# Reading a nanobody interface, mutation by mutation

The target is a nuclear transport factor 2 family protein from Pseudomonadota. Its site combines a helix, neighbouring loops and several strands, where hydrophobic side chains lie among charged ones.

Target sequence: MSQQAIVEIHSQLQKYFDALYFCDVSKLNDVFHPDAIYINATDKPILKLDMQTYFAMVSQRISPASKHEARQDKIMSIHLLNDQLAVAHVECAISPKYFYDALTFVFDHGEWKIMAKVFQYQLQTD

Starting nanobody (VHH) sequence: QWQLVESGGGLVQAGGSLRLSCTASGFTARIIIMAWYRQTAGNEREWVAFIFTTGFTKYAKSVKGRFTISRDNAKNTVYLQMNSLKPEDTAVYYCATLTDEDDDDALDIYWGQGTPVTVSS

Co-folded model of the target and the binder:
Amino acid sequence: MSQQAIVEIHSQLQKYFDALYFCDVSKLNDVFHPDAIYINATDKPILKLDMQTYFAMVSQRISPASKHEARQDKIMSIHLLNDQLAVAHVECAISPKYFYDALTFVFDHGEWKIMAKVFQYQLQTD
Amino acid sequence: QWQLVESGGGLVQAGGSLRLSCTASGFTARIIIMAWYRQTAGNEREWVAFIFTTGFTKYAKSVKGRFTISRDNAKNTVYLQMNSLKPEDTAVYYCATLTDEDDDDALDIYWGQGTPVTVSS
Repeated sequence: MSQQAIVEIHSQLQKYFDALYFCDVSKLNDVFHPDAIYINATDKPILKLDMQTYFAMVSQRISPASKHEARQDKIMSIHLLNDQLAVAHVECAISPKYFYDALTFVFDHGEWKIMAKVFQYQLQTD
Repeated sequence: QWQLVESGGGLVQAGGSLRLSCTASGFTARIIIMAWYRQTAGNEREWVAFIFTTGFTKYAKSVKGRFTISRDNAKNTVYLQMNSLKPEDTAVYYCATLTDEDDDDALDIYWGQGTPVTVSS
């Protein structure tokens, strides 16, 4: 049970990283719950977006893939609270920023979906 | 040099209307969202409304049905039509642009100087 959940969440996290690298809104729709929230916790005031807004933002972006950026995707931890709720801490680079994501996952209609993306970033120097 | 120039604020009786405007110029980065925020003394700026370049609009619950955000692409200007104003709408209203400077998962926010709105009872 918990080992299967970790495997499934790991698969969703790979899709999440691919979606950001390619700016692929179809993959974002697959991994995010439709009622999910995006929160930028680095900048003030805190920016909160719904998924329609966030996906529209991503759809207009020049992708890291098109710029041939090297990938720096990392899964730091996956913590199951139970068979319905998990939190993943992940990191990725989208130049010139490095992102630290806290991703809350829920199990909904037989699938693990991101319900909250709360993140901070640092500017990469050099 | 970028600029955001707001206008249209003032004093109005409760139940009245005001129309705010904001003209954006000199931005080199792509503007994704134009927005209105507001701030009362001693509080953080609070989101009021977004408008996307695609035309989608979003509103805070406290203003939905009373306020309308719109854009004139020819003038690069965003408007906030504020109807059925209440004393709790009293605030400094800020125009903002959210730009995608770096094509990354964060947006940069740029602020106007603000235009005061006072709604008397």

All structures and effects on binding described here are computed, not measured at the bench. Residues are numbered sequentially along each chain, without an antibody numbering scheme. Every mutation is in the binder, and each mutant is compared with the baseline, the best design so far.

## Mutant 1: D105I

Q: In CDR3, Asp105 forms salt bridges with target Arg61 and Lys117 and hydrogen-bonds to Tyr54. What does D105I do?

A: It causes a large predicted loss, and the binder cannot be placed reliably. Isoleucine probably leaves these charged and polar groups without a partner.

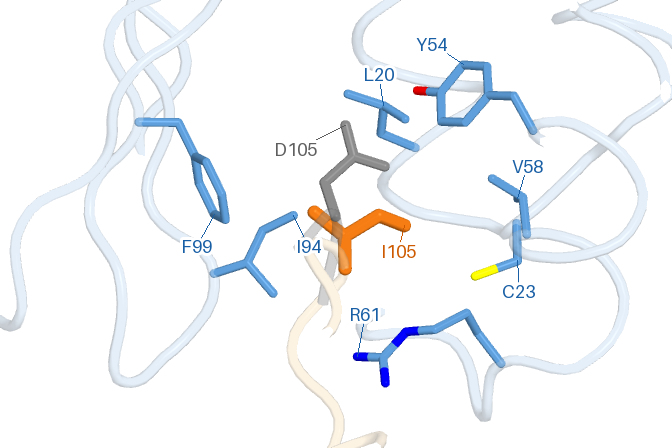
D105I, with the old side chain gray, the new one orange, and target residues including Tyr54, Arg61 and Phe99 blue. In every panel, a dashed line is a polar contact in that particular model; the text goes by what most predictions agree on, which may be fewer bonds.

## Mutant 2: K58L

Q: In CDR2, Lys58 pairs with target Asp50 and hydrogen-bonds to Gln52. How does K58L fare?

A: This mutant is expected to be a much weaker binder. No dependable complex emerges, likely because leucine offers neither charge nor a side-chain hydrogen bond.

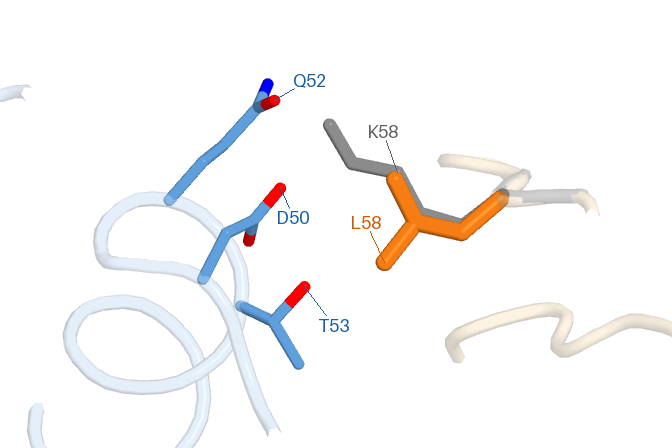
K58L, laid onto the baseline pose beside target Asp50, Gln52 and Thr53.

## Mutant 3: L107P

Q: Leu107 in CDR3 rests against Met57 on the target helix. What follows from L107P?

A: The result is a predicted gain and a new baseline. Proline keeps the Met57 contact, while binder Phe50 reaches target Thr53 and binder Ala106 reaches Phe119, though some packing elsewhere disappears. The ring may stiffen the loop in a suitable shape.

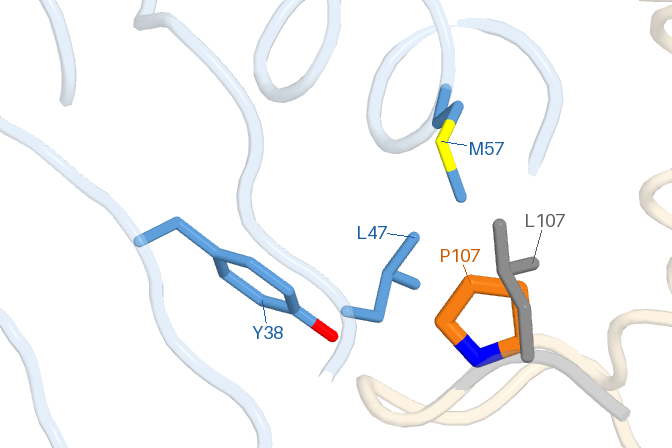
L107P near target Tyr38, Leu47 and Met57.

## Mutant 4: D103W

Q: Asp103 in CDR3 touches target Ile62 and hydrogen-bonds to its backbone. What does D103W change?

A: Predicted binding is about the same, so the baseline stays. Tryptophan leans on target Arg61 instead, and the salt bridge to target Lys97 passes from binder Asp102 to Asp108. The acid at 103 appears replaceable.

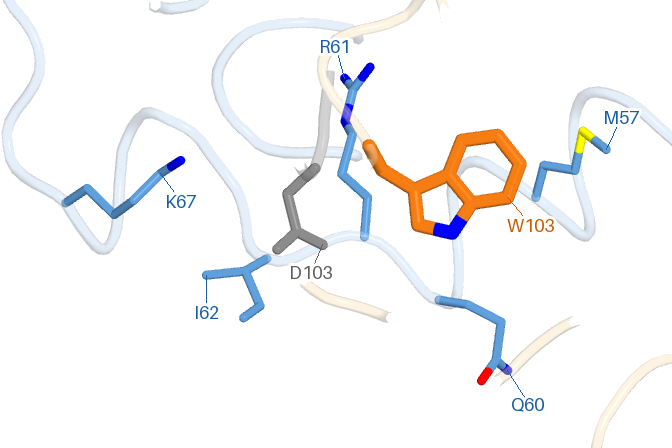
D103W beside target Gln60, Arg61 and Ile62.

## Mutant 5: K58R + D103G

Q: Lys58 engages target Asp50 and Gln52, while Asp103 holds target Ile62. What happens with K58R + D103G?

A: The pair is predicted to stabilize the complex and is carried forward. Arginine keeps lysine's partners, and glycine only grazes the target. Binder Phe52, Phe56 and Asp100 gain contacts with target Met57, Ala56 and Arg61, respectively. Glycine may let CDR3 settle, but neither mutation is tested alone.

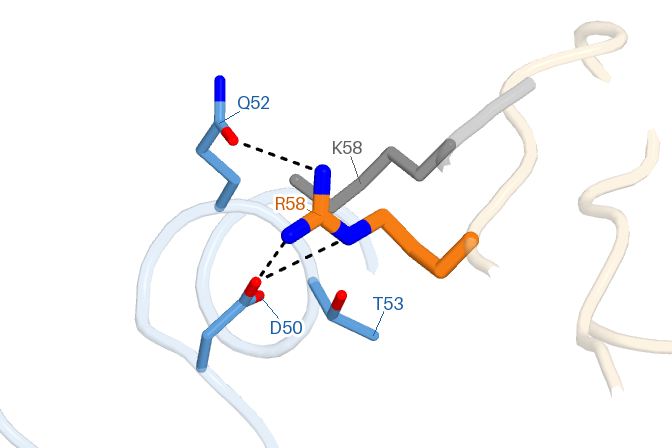
K58R with target Asp50, Gln52 and Thr53.

## Mutant 6: D105L

Q: Asp105 still bridges target Arg61 and Lys117. How does the similarly sized side chain of D105L compare?

A: It is predicted to destabilize the complex severely. Leucine meets target Leu20, Ile94 and Phe99, while binder Asp104 loses its packing against the latter two. Hydrophobic contact apparently cannot replace the polar network.

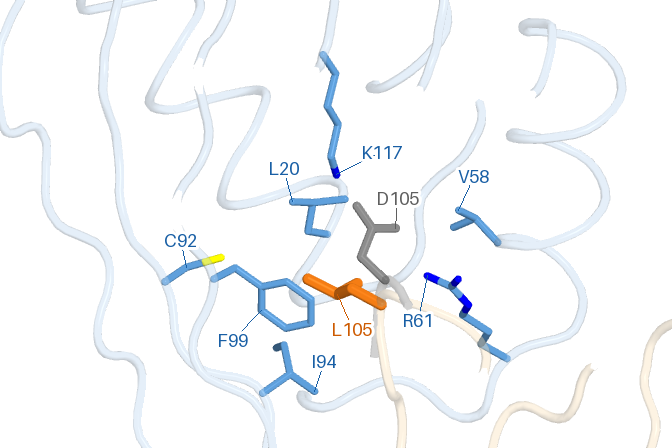
D105L among target Leu20, Arg61, Ile94, Phe99 and Lys117.

## Mutant 7: R58K + D100N

Q: Arg58 engages target Asp50 and Gln52; Asp100 in CDR3 touches target Arg61 and the Ile62 backbone. What comes of R58K + D100N?

A: Predicted binding holds level, and the baseline stands. Lysine keeps the Asp50 salt bridge and asparagine the Arg61 contact, but the hydrogen bonds to Gln52 and Ile62 go. Either positive residue seems to serve at 58.

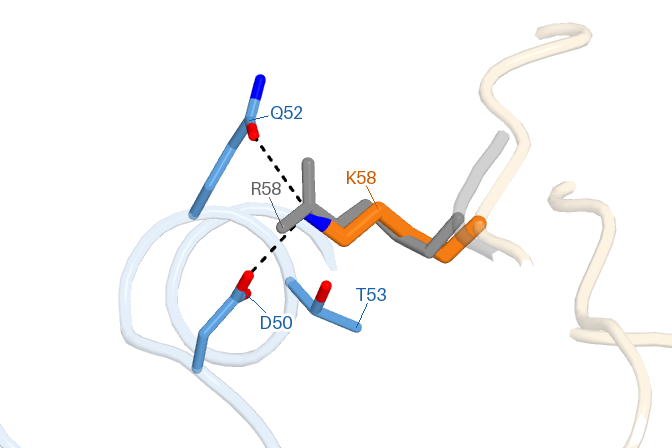
R58K near target Asp50, Gln52 and Thr53.

## Mutant 8: I32N + F52L

Q: Ile32 in CDR1 touches target Gln60, and Phe52 in CDR2 covers target Thr53, Ala56 and Met57. What does I32N + F52L do?

A: The mutant is expected to be a weaker binder. Asparagine hardly reaches Gln60, and leucine retains only Ala56. Reduced coverage of the helix is a plausible cause, though either mutation could be responsible.

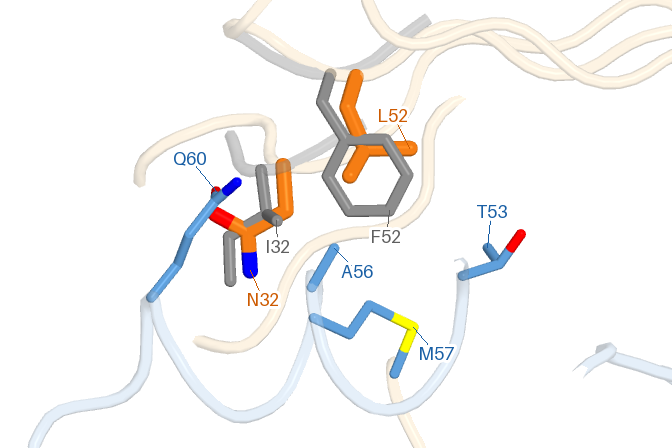
I32N + F52L along target Thr53, Ala56, Met57 and Gln60.

## Mutant 9: F50I + R58V

Q: Phe50 in CDR2 lies against target Leu49 and Thr53, and Arg58 pairs with target Asp50. How does F50I + R58V fare?

A: The predicted loss is large, with no trustworthy binding arrangement. Removing the positive charge may contribute, as with K58L, but an aromatic ring disappears too.

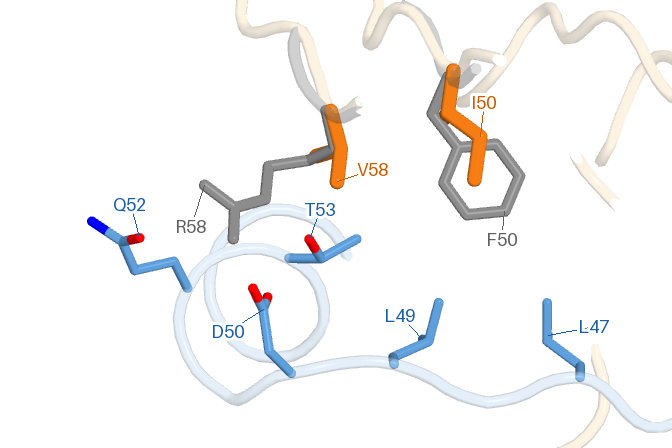
F50I + R58V, laid onto the baseline pose near target Leu49, Asp50 and Thr53.

## Mutant 10: F52W + D105Q

Q: Phe52 covers the target helix, and Asp105 bridges target Arg61 and Lys117. What is the effect of F52W + D105Q?

A: A much weaker binder is expected, and its placement is uncertain. Both side chains grow and a charge is removed, so crowding, lost salt bridges or both could be at work.

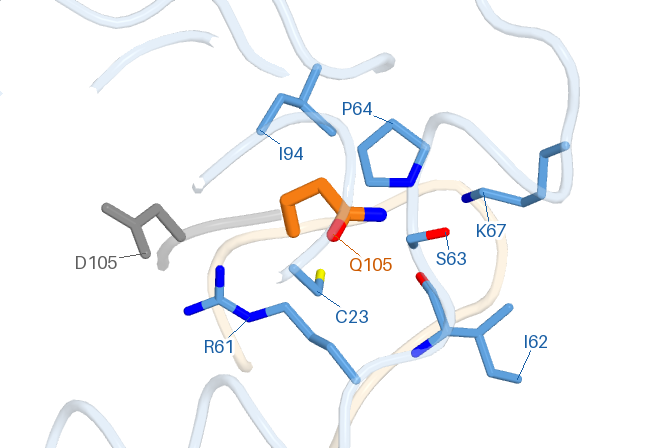
D105Q, laid onto the baseline pose near target Arg61, Ile62 and Ile94.

## Mutant 11: A106Q

Q: Ala106 in CDR3 nestles against target Lys97, Phe99, Phe119 and Tyr121, with a backbone hydrogen bond to Lys97. What does A106Q bring?

A: It brings a large predicted loss, without a reliable pose. Glutamine is probably too long for the space against these strands.

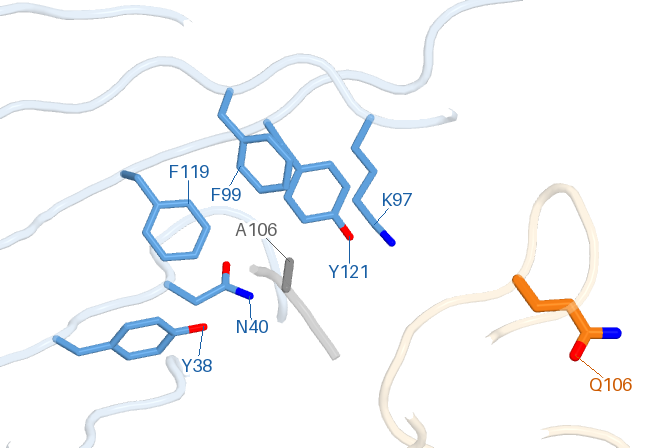
A106Q, laid onto the baseline pose among target Lys97, Phe99, Phe119 and Tyr121.

## Mutant 12: F56L

Q: Phe56 in CDR2 contacts target Gln52 and Ala56. How does F56L compare?

A: Little changes in predicted binding, and the baseline is retained. Leucine merely brushes those residues, while binder Arg30 gains contact with target Ile62. This ring seems dispensable.

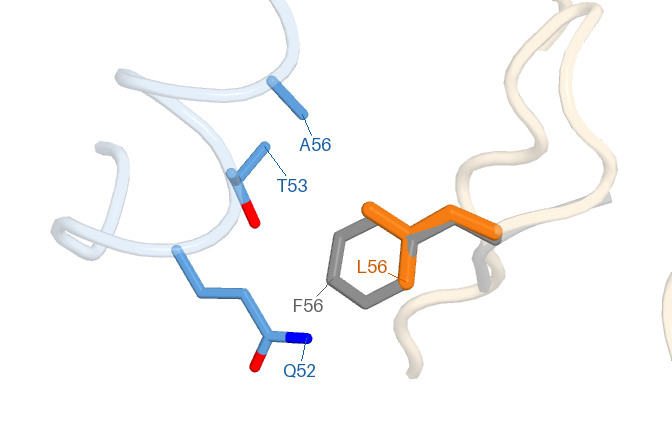
F56L beside target Gln52, Thr53 and Ala56.

## Mutant 13: G103D + P107L

Q: Gly103 skims the target loop around Ile62, and Pro107 touches target Leu47 and Met57. What happens when G103D + P107L restores their starting residues?

A: The pair is predicted to destabilize the complex greatly. Aspartate regains its Ile62 hydrogen bond, but leucine misses Leu47, and neighbouring CDR3 residues lose backbone hydrogen bonds to target Lys67 and Lys97. Loop shape may outweigh the recovered bond.

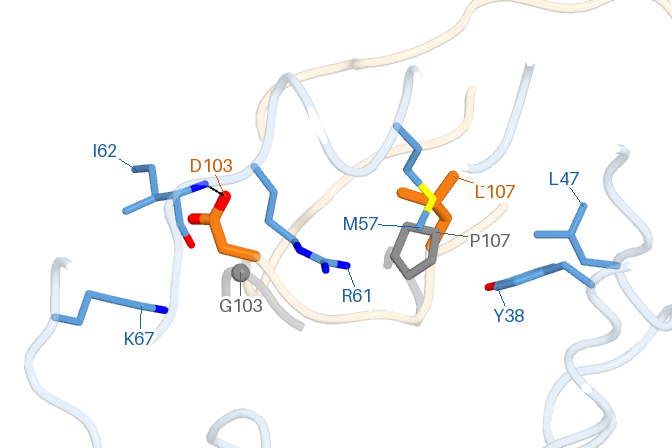
G103D + P107L with target Leu47, Met57, Arg61 and Ile62.

## Mutant 14: F50I

Q: Phe50 sits against target Leu49 and Thr53. What does F50I do alone?

A: It gives a predicted loss. Isoleucine scarcely reaches Thr53, and binder Leu98 and Pro107 lose contact with target Leu47. The ring likely supports packing across this patch.

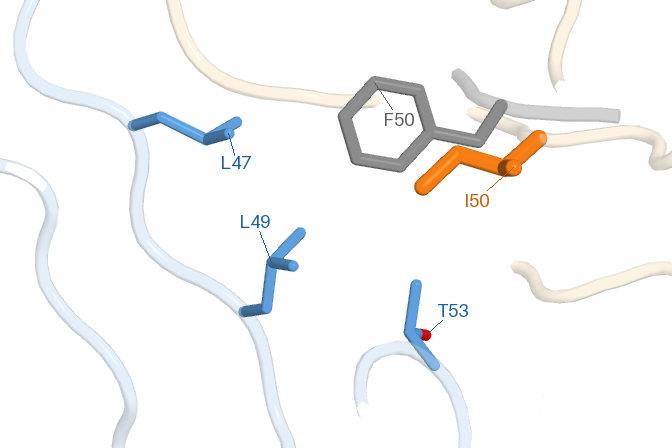
F50I near target Leu47, Leu49 and Thr53.

## Mutant 15: D105N

Q: Asp105 links target Tyr54, Arg61 and Lys117. What follows from D105N, which is similar in shape but neutral?

A: The mutant is expected to be a far weaker binder. Asparagine keeps the backbone hydrogen bond to target Tyr38 and contact with Phe99, but loses the salt bridges and the Tyr54 hydrogen bond. This strongly suggests that the charge itself matters.

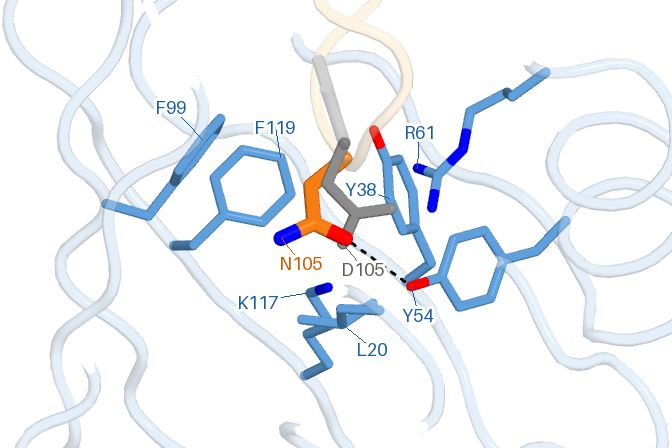
D105N among target Tyr38, Tyr54, Arg61 and Lys117.

## Mutant 16: R58M + P107I

Q: Arg58 engages target Asp50 and Gln52, while Pro107 meets target Leu47 and Met57. How does R58M + P107I fare?

A: A large loss is predicted, and the binder shifts. Methionine finds no lasting partner, while isoleucine contacts target Tyr38, Leu49, Tyr54 and Met57. Binder Phe50 and Phe52 lose packing. The missing charge, a reshaped loop or both may be responsible.

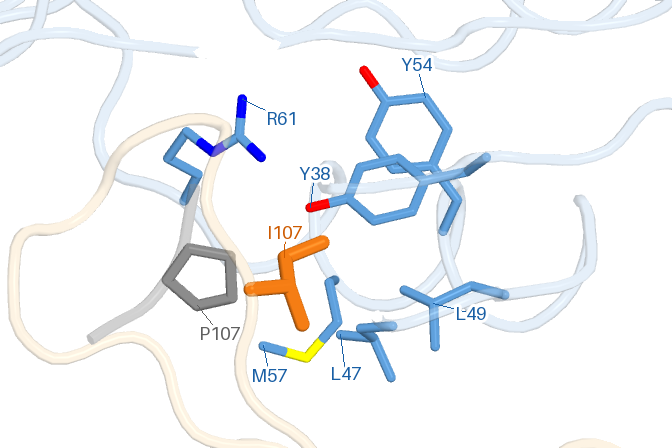
P107I among target Tyr38, Leu49, Tyr54 and Met57.

## Mutant 17: A106I

Q: Ala106 faces target Lys97 and the rings of Phe99, Phe119 and Tyr121. What does the hydrophobic mutation A106I do?

A: It is predicted to destabilize the complex sharply, leaving no credible pose. Since polar glutamine fares similarly, size is the likelier problem.

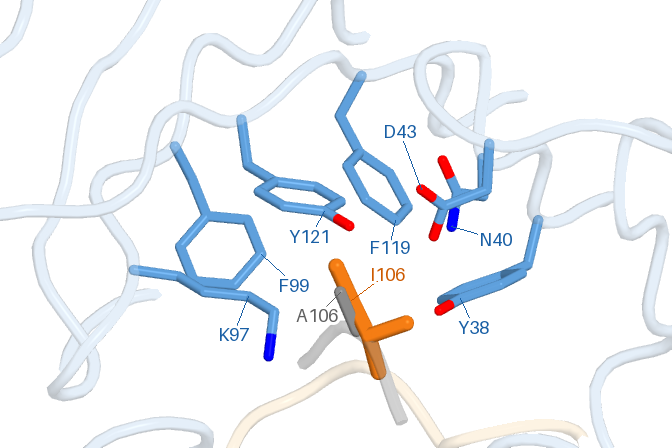
A106I, laid onto the baseline pose beside target Phe99, Phe119 and Tyr121.

## Mutant 18: D104S

Q: Asp104 in CDR3 forms a salt bridge with target Lys97 and touches Ile94 and Phe99. What comes of D104S?

A: It is expected to be a stronger binder and becomes the baseline. Serine gives up the salt bridge but keeps Ile94, Phe99 and a backbone hydrogen bond to target Arg61. The contacts do not explain the gain; perhaps a small neutral residue is easier to bury here.

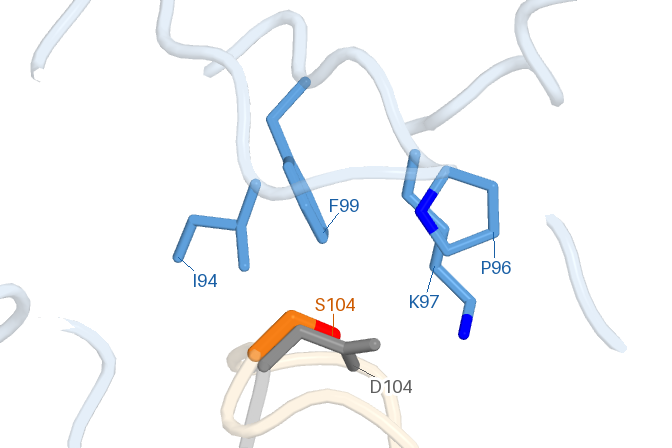
D104S near target Ile94, Pro96, Lys97 and Phe99.

## The best design

The top-ranked variant carries K58R + D103G + D104S + L107P, a large predicted gain over the start.

Final sequence: QWQLVESGGGLVQAGGSLRLSCTASGFTARIIIMAWYRQTAGNEREWVAFIFTTGFTRYAKSVKGRFTISRDNAKNTVYLQMNSLKPEDTAVYYCATLTDEDGSDAPDIYWGQGTPVTVSS

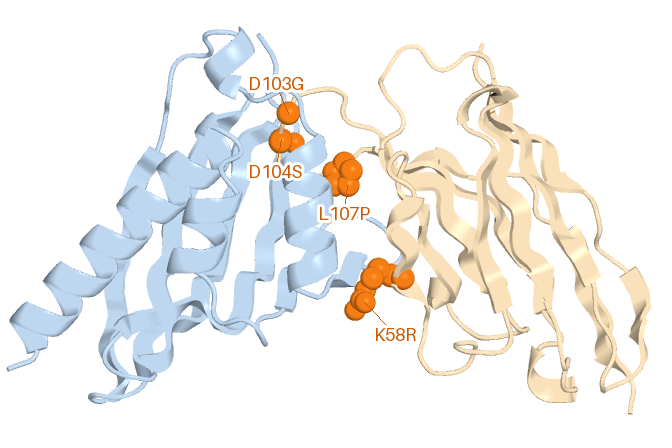
The final complex, with the target pale blue, the binder pale orange and side chains that differ from the start as orange spheres.

## What this target wants

The predictions favor charged anchors in CDR3 and CDR2. Binder position 105 calls for aspartate facing target Arg61 and Lys117, and position 58 for arginine or lysine facing target Asp50.

Around these anchors, they favor a small alanine at 106 against the target's aromatic strand residues and phenylalanine at 50 against target Leu49 and Thr53. Binder Ile32 and Phe52 appear useful along the helix, though neither is tested alone. In CDR3, serine is preferred at 104, proline at 107 and, less certainly, glycine at 103. Position 56 tolerates leucine.

The changes to avoid, by these predictions, are neutralizing either anchor, enlarging Ala106 and trimming the packing at Phe50.